# Fitting a minibinder to the charged surface of SpoIIID

The sporulation transcriptional regulator SpoIIID poses an awkward chemical problem. This site is rich in lysine and arginine, whose flexible, positively charged side chains are comfortable in water, and a binder has to offer them something better.

The target's sequence: MHDYIKERTLRIGRHIVETKKTVRTIAKEFGVSKSTVHKDLTERLPEINPELANQVKEVLEYHKAIRHLRGGEATRKKYKVNPKSEDTAKPVG

The starting design, a 75-residue minibinder: PEMVLDEEDQDELAYAQYNISFLQSILAKNLAKYGPGDEITKSIRRDLKYFQNFLANALKSIIEDYEMYLKEEQQ

Backbone model:
């Protein structure tokens, strides 16, 4: 593994753990593709720093879980609590 | 190489498109019932603008990532 790739892998790994940013955001910040970030974090990082790799894995699982919850439910609830047919009350919150 | 949307891209586009469609539907109803100056109508428009910007940014990001992927394939 080239020293540059090793250094990039560690920087990406530490950054994602510290910030919890998405892979897309990280890829843009580091000037690489999402595919490269995934390879760095899931294939390369475990060989370099297994403990950091475990922390990164937790963040990736968190992102996957959030995508599952993210649909339209929040928006529907926001306007469901304010029924126009019964009164003109303001949105909740 | 062919441009492929991964699961994250698909989820973000679906998220934006679903909320835009929902907000457009309730905007039409609120506009007809209460008019453009109503505070709820204004709130709906603000949220609609948010998701339209989100969608535009997501599409731009997908294209930029694909361009980066292509550049990496040449190395």
């Amino acid at each position: 593994m080239h020293d540059y790739i090793k250094e990039r892998t560690l920087r990406i790994g530490r950054h994602i753990v510290e910030t919890k940013k998405t892979v897309r955001t990280i890829a843009k910040e580091f000037g690489v593709s999402k595919s490269t970030v995934h390879k760095d974090l899931t294939e390369r990082l475990p060989e370099i720093n297994p403990e950091l790799a475990n922390q990164v894995k937790e963040v990736l699982e968190y992102h996957k879980a959030i995508r599952h919850l993210r649909g339209g439910e929040a928006t529907r609830k926001k306007y469901k609590v304010n029924p126009k047919s019964e009164d003109t009350a303001k949105p909740v919150g | 190489p062919e441009m492929v949307l991964d699961e994250e891209d698909q989820d973000e586009l679906a998220y934006a498109q679903y909320n835009i469609s929902f907000l457009q539907s309730i905007l039409a109803k609120n506009l007809a019932k209460y008019g453009p100056g109503d505070e709820i109508t204004k709130s709906i428009r603000r949220d609609l603008k948010y998701f339209q910007n989100f969608l535009a940014n997501a599409l731009k990001s997908i294209i930029e990532d694909y361009e980066m992927y292509l550049k990496e394939e040449q190395q």

All structures and binding effects described here came from a structure prediction model, and none was measured in a laboratory.

At the start, the binder's first helix presented acidic side chains to target Arg24, Lys34, Arg67 and Arg70, then ran past target Thr75 and Tyr79. Its second helix returned from Tyr79 toward target Lys28 and Ser33. A script chose the substitutions, making each mutant from the best design so far.

## Polar contacts along both helices

Phenylalanine in place of Tyr34, with aspartate in place of Ser61, left predicted affinity about the same. Phe34 rested against target Thr88, which the tyrosine had only grazed. Asp61 turned a hydrogen bond with target Lys28 into a salt bridge, without evident benefit.

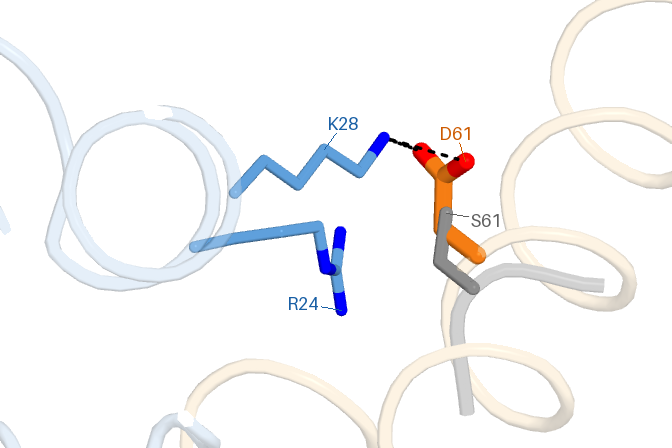
Aspartate in place of binder Ser61 near target Arg24 and Lys28, with the old side chain gray, the new one orange and target residues blue. The close-ups each come from a single predicted structure, whose polar contacts are dashed; the discussion ignores those that don't recur across predictions.

Tryptophan in place of Asn19 and arginine in place of Glu64 were together predicted to weaken binding. Trp19 lay against target Thr75 and Arg76, giving up hydrogen bonds to Thr75 and the Gly71 backbone. Arg64 lost the salt bridge to target Lys28, and the binder shifted. Either substitution could have been responsible.

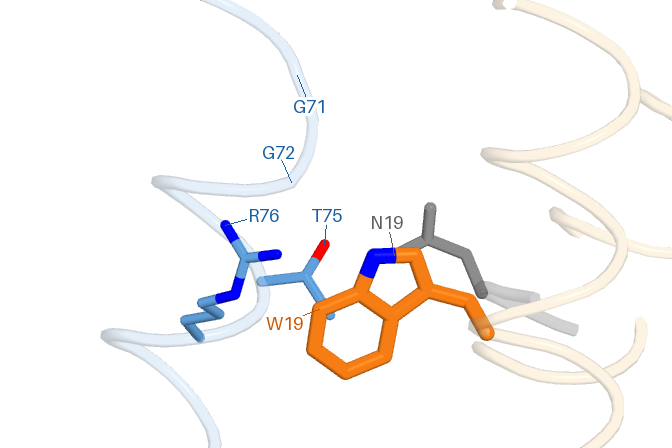
Tryptophan in place of binder Asn19, near target Gly71, Thr75 and Arg76.

With tryptophan in place of Asp47 and valine in place of Asp65, predicted affinity decreased sharply. Asp47 had paired with target Lys78 and hydrogen-bonded to Tyr79, while Asp65 had bonded to the backbone of target Lys34. The model could not place this mutant reliably, perhaps because neither hydrophobic side chain could supply those bonds.

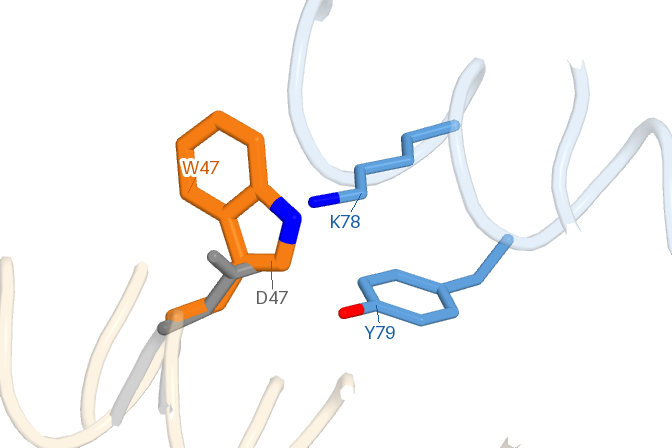
Tryptophan in place of binder Asp47, overlaid on the earlier pose beside target Lys78 and Tyr79.

Asparagine in place of Asp65 made little difference to predicted binding. The amide kept the hydrogen bond to the target's Lys34 backbone, a bond that needs no charge, although binder Ser61 lost its bond to target Lys28.

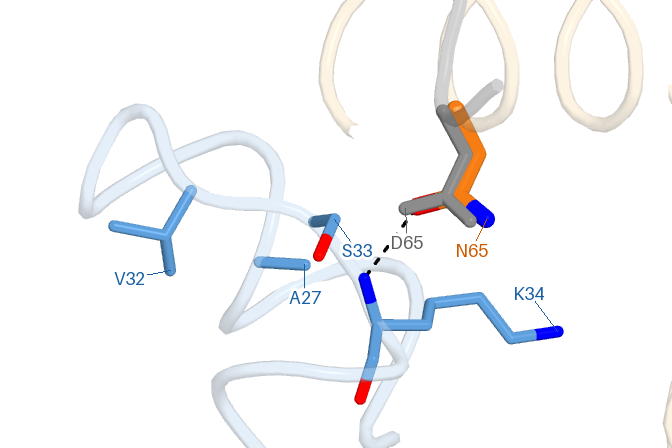
Asparagine in place of binder Asp65, near target Ser33 and Lys34.

Tryptophan in place of Glu8 made the design less likely to bind, by the model. The ring found target Val23, His38 and Leu60, but the salt bridge to target Lys34 disappeared, as did binder Ser61's contacts. The new packing apparently did not repay those losses.

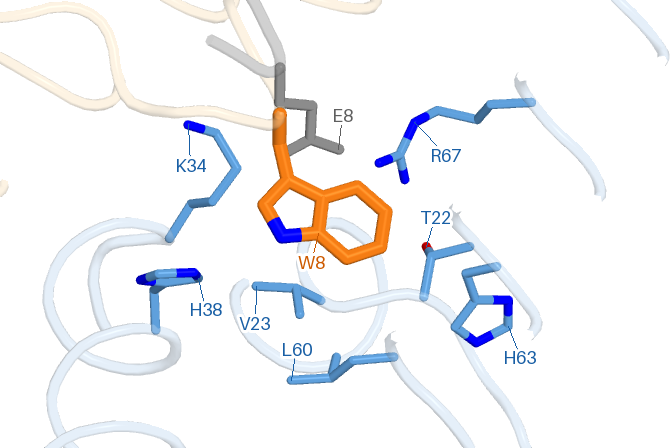
Tryptophan in place of binder Glu8, among target Val23, Lys34, His38 and Leu60.

Glutamine in place of Asn19, with threonine in place of Ile40, decreased predicted affinity. The longer amide still bonded to target Thr75 but missed the Gly71 backbone. The smaller Thr40 still touched target Tyr79 but no longer Lys90 or Pro91. The two effects could not be separated.

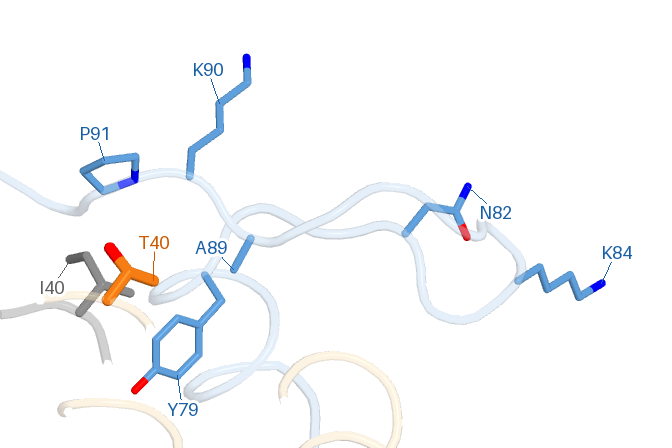
Threonine in place of binder Ile40, near target Tyr79, Lys90 and Pro91.

## Aromatic rings and the target's loops

Phenylalanine in place of Tyr18 left modelled binding essentially unchanged. Removing the hydroxyl cost a hydrogen bond to target Arg76, and contact with Gly72 went too, suggesting that neither was essential.

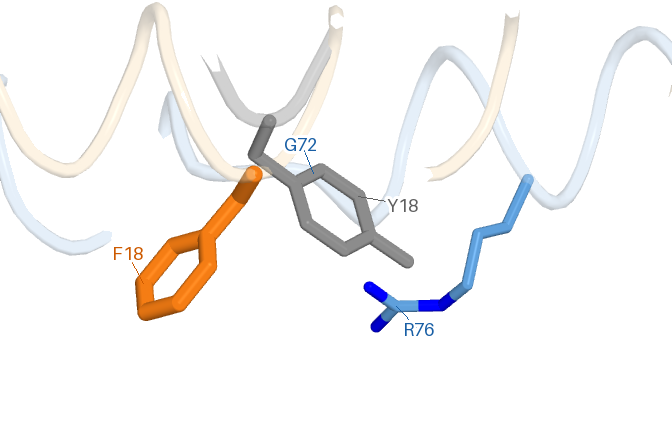
Phenylalanine in place of binder Tyr18, near target Gly72 and Arg76.

Combining asparagine in place of Asp65 with isoleucine in place of Met68 had no clear effect on predicted affinity. Asn65 preserved the bond to the target's Lys34 backbone. The shorter Ile68 lost target Gly31 but still covered Val32 and Ser33.

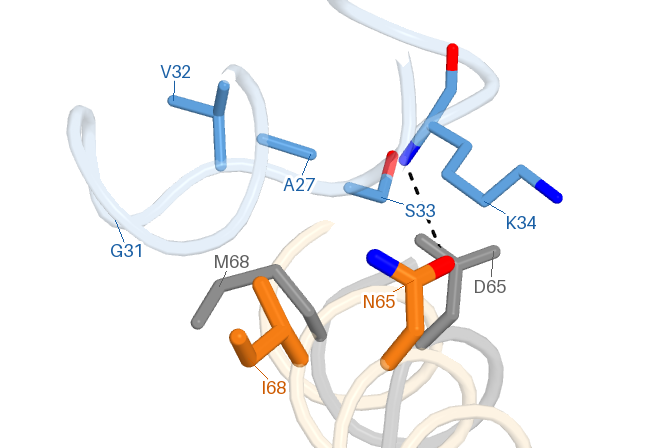
Asparagine and isoleucine in place of binder Asp65 and Met68, along target Gly31 to Lys34.

With alanine in place of Tyr34, the design was about as likely to bind, by the model. The tyrosine had only brushed target Ser85, Asp87 and Thr88, so there was probably little to lose.

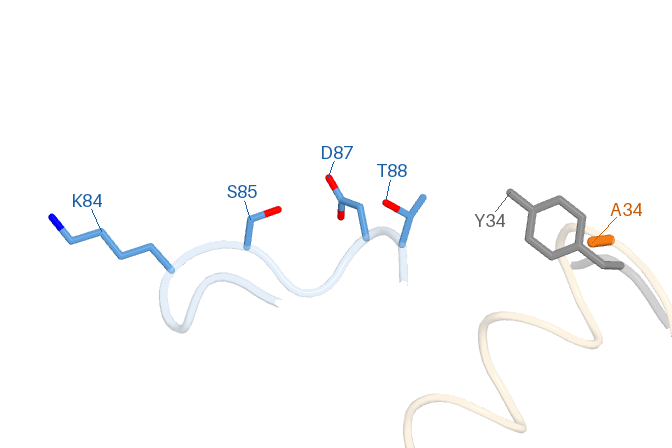
Alanine in place of binder Tyr34, near target Ser85, Asp87 and Thr88.

Valine in place of Ser43 was predicted to weaken binding. Serine had hydrogen-bonded to target Tyr79, whereas valine hardly reached it, and neighbouring binder Ile44 also lost its backbone hydrogen bond to that tyrosine. The branched side chain may have kept Tyr79 from settling against the helix.

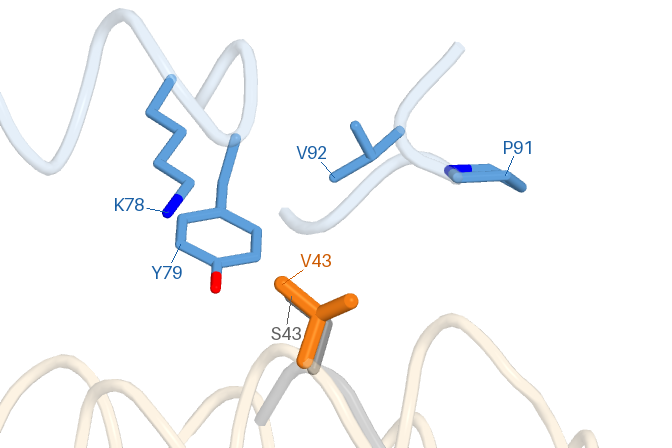
Valine in place of binder Ser43, near target Lys78 and Tyr79.

## The arginine patch and the helix faces

Aspartate in place of Glu12, together with lysine in place of Tyr69, increased predicted affinity, and both were carried forward. Asp12 kept the salt bridges to target Arg24 and Arg70, while position 69 remained at the margin of the interface. Binder Asp11 gained a backbone hydrogen bond with target Arg70, and binder Glu7 paired with target Lys64, though that pair had also appeared in less favored mutants. The shorter acid may have drawn the helix closer, but neither substitution was tested alone.

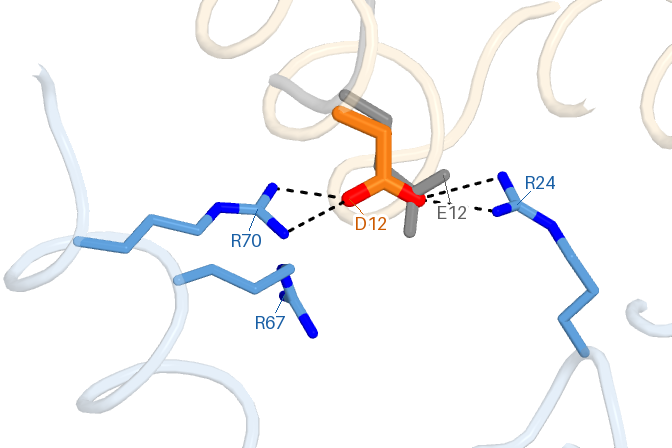
Aspartate in place of binder Glu12, among target Arg24, Arg67 and Arg70.

Phenylalanine in place of Leu23 was predicted to weaken binding greatly relative to the best design so far. Like leucine, it touched target Thr75 and Tyr79, but binder Asn19, Phe22 and Ile40 lost contacts with target Gly71, Arg76 and Tyr79, respectively. The larger, rigid ring plausibly crowded a snug site.

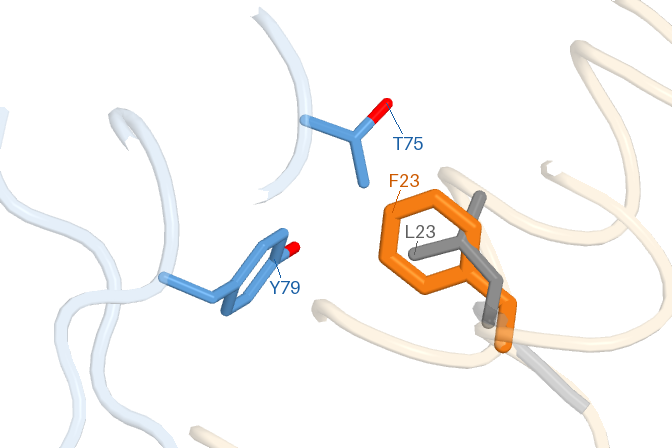
Phenylalanine in place of binder Leu23, against target Thr75 and Tyr79.

Asparagine in place of Asp65, now on the design carrying Asp12 and Lys69, decreased predicted affinity. The bond to the target's Lys34 backbone survived, but contact with Ser33 did not, and binder Glu7 and Ser61 lost their links to target Lys64 and Lys28. The effect of this substitution seemed to depend on the surrounding sequence.

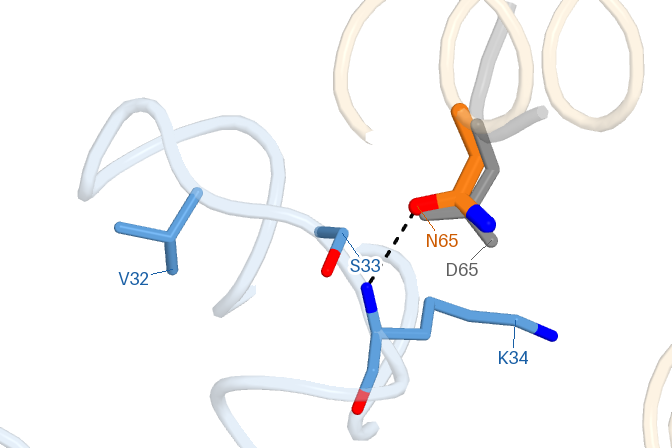
Asparagine in place of binder Asp65, beside target Val32, Ser33 and Lys34.

Isoleucine in place of Ala58 was predicted to strengthen binding, and this mutant became the best design so far. Alanine had made no lasting contact, and isoleucine only grazed target Arg24. That arginine, however, gained a salt bridge and a backbone hydrogen bond with binder Glu8, plus a hydrogen bond with binder Ser61. The added bulk may have helped position Arg24, outweighing lost hydrogen bonds to target Gly71 and Lys28.

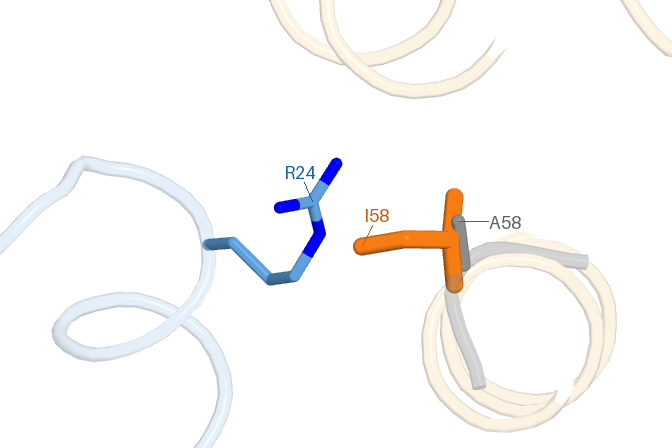
Isoleucine in place of binder Ala58, beside target Arg24.

## The rim of the interface

On this background, asparagine in place of Asp65 with isoleucine in place of Met68 left predicted affinity level. Asn65 reproduced the aspartate's contacts with target Ser33 and Lys34, while Ile68 again fell short of target Gly31.

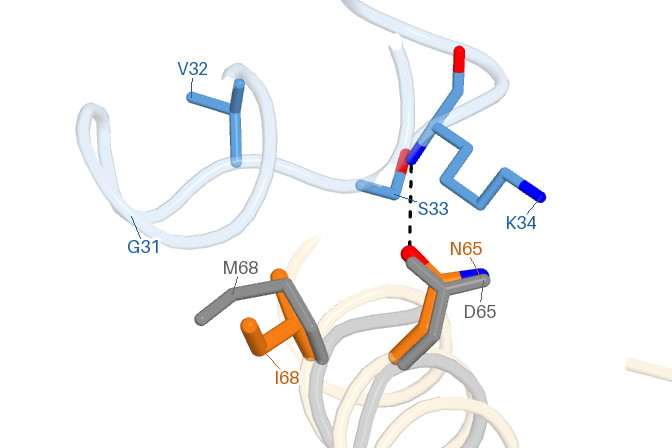
Isoleucine and asparagine in place of binder Met68 and Asp65, along target Gly31 to Lys34.

Isoleucine in place of Met68 alone hardly changed predicted binding. It stayed against target Val32 and Ser33, so methionine's extra reach to Gly31 appeared dispensable.

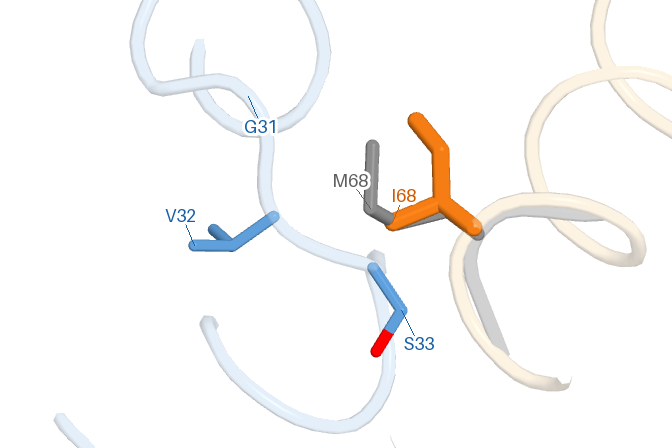
Isoleucine in place of binder Met68, near target Gly31, Val32 and Ser33.

A mutant with histidine in place of Ser43 and isoleucine in place of Met68 was about as likely to bind, by the model. Ile68 behaved as before. His43 lost serine's side-chain hydrogen bond and packing with target Tyr79 but, unlike valine, preserved the backbone hydrogen bonds. Those may matter more than the serine hydroxyl.

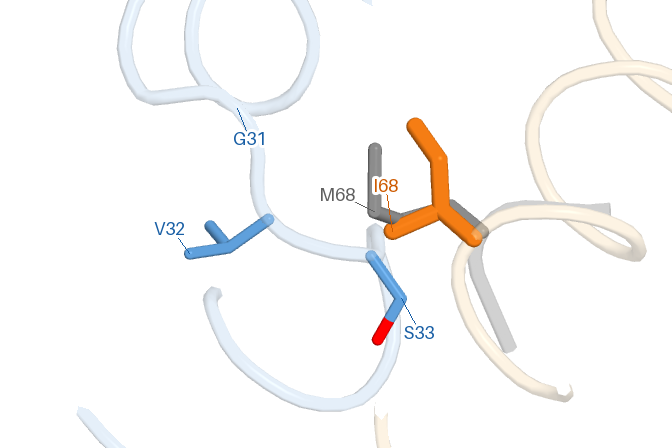
Isoleucine in place of binder Met68 in the double mutant, beside target Gly31 to Ser33.

Aspartate in place of Ser61 and alanine in place of Glu73 produced no clear change in predicted affinity. Asp61 formed salt bridges with target Arg24 and Lys28, where serine had hydrogen-bonded to Arg24, and position 73 stayed out of contact. Packing lost at target Tyr79, Thr88 and Ala89 may have offset any gain.

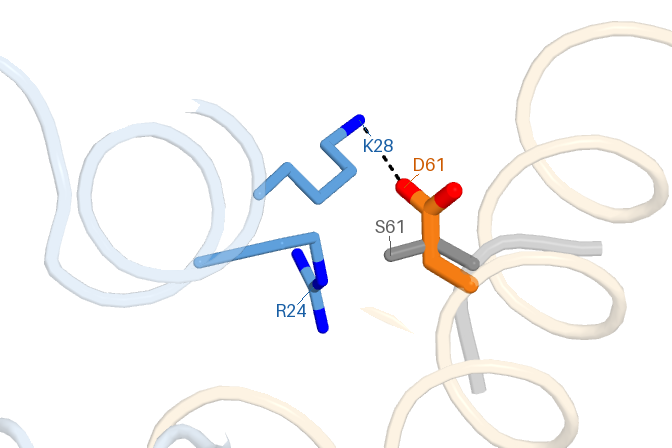
Aspartate in place of binder Ser61, near target Arg24 and Lys28.

Arginine in place of Lys33 left modelled binding much as it was. It traded a salt bridge with target Glu86 for one with Asp87 and still touched Thr88, apparently an even exchange.

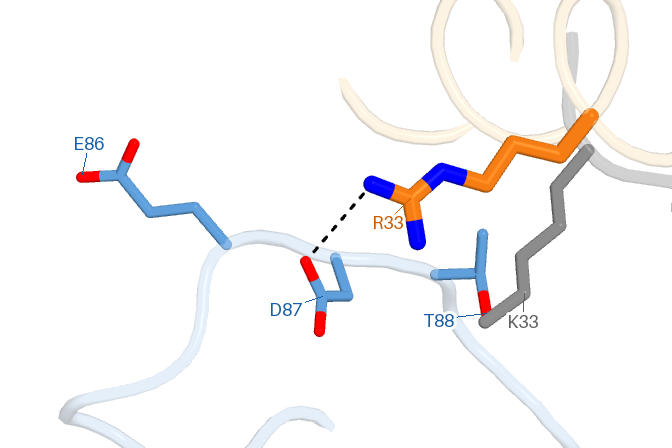
Arginine in place of binder Lys33, near target Glu86, Asp87 and Thr88.

## The interface as a whole

The overall best design carried aspartate in place of Glu12, isoleucine in place of Ala58 and lysine in place of Tyr69. By the model, it was far more likely to bind than the starting design, and its interface was confidently predicted.

Its sequence: PEMVLDEEDQDDLAYAQYNISFLQSILAKNLAKYGPGDEITKSIRRDLKYFQNFLANILKSIIEDYEMKLKEEQQ

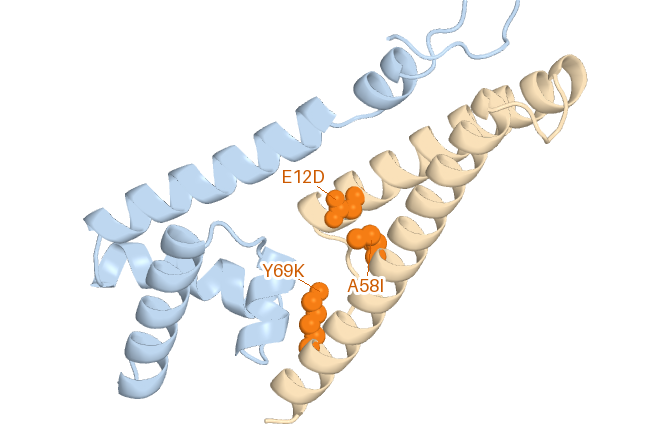
The final complex, with the target pale blue, the binder pale orange and side chains that differ from the start as orange spheres.

The predictions favored acidic side chains at binder positions 6 to 9, 11 and 12, facing target Arg24, Lys34, Lys64, Arg67 and Arg70, with isoleucine at binder position 58 beside Arg24. Around target Thr75 and Tyr79, they favored hydrophobic packing from binder Phe22, Leu23 and Ile26, polar contacts from Asn19 and Asp47, and intact backbone hydrogen bonds at positions 43 and 44. Aspartate was the most dependable choice at binder position 65, while positions 18, 33, 34, 61 and 68 tolerated the substitutions tried.

The predictions argued against phenylalanine at binder position 23, valine at 43, and trading the acids that face the target's lysines for hydrophobic or positive side chains, although only at Glu8 was such a trade tested alone.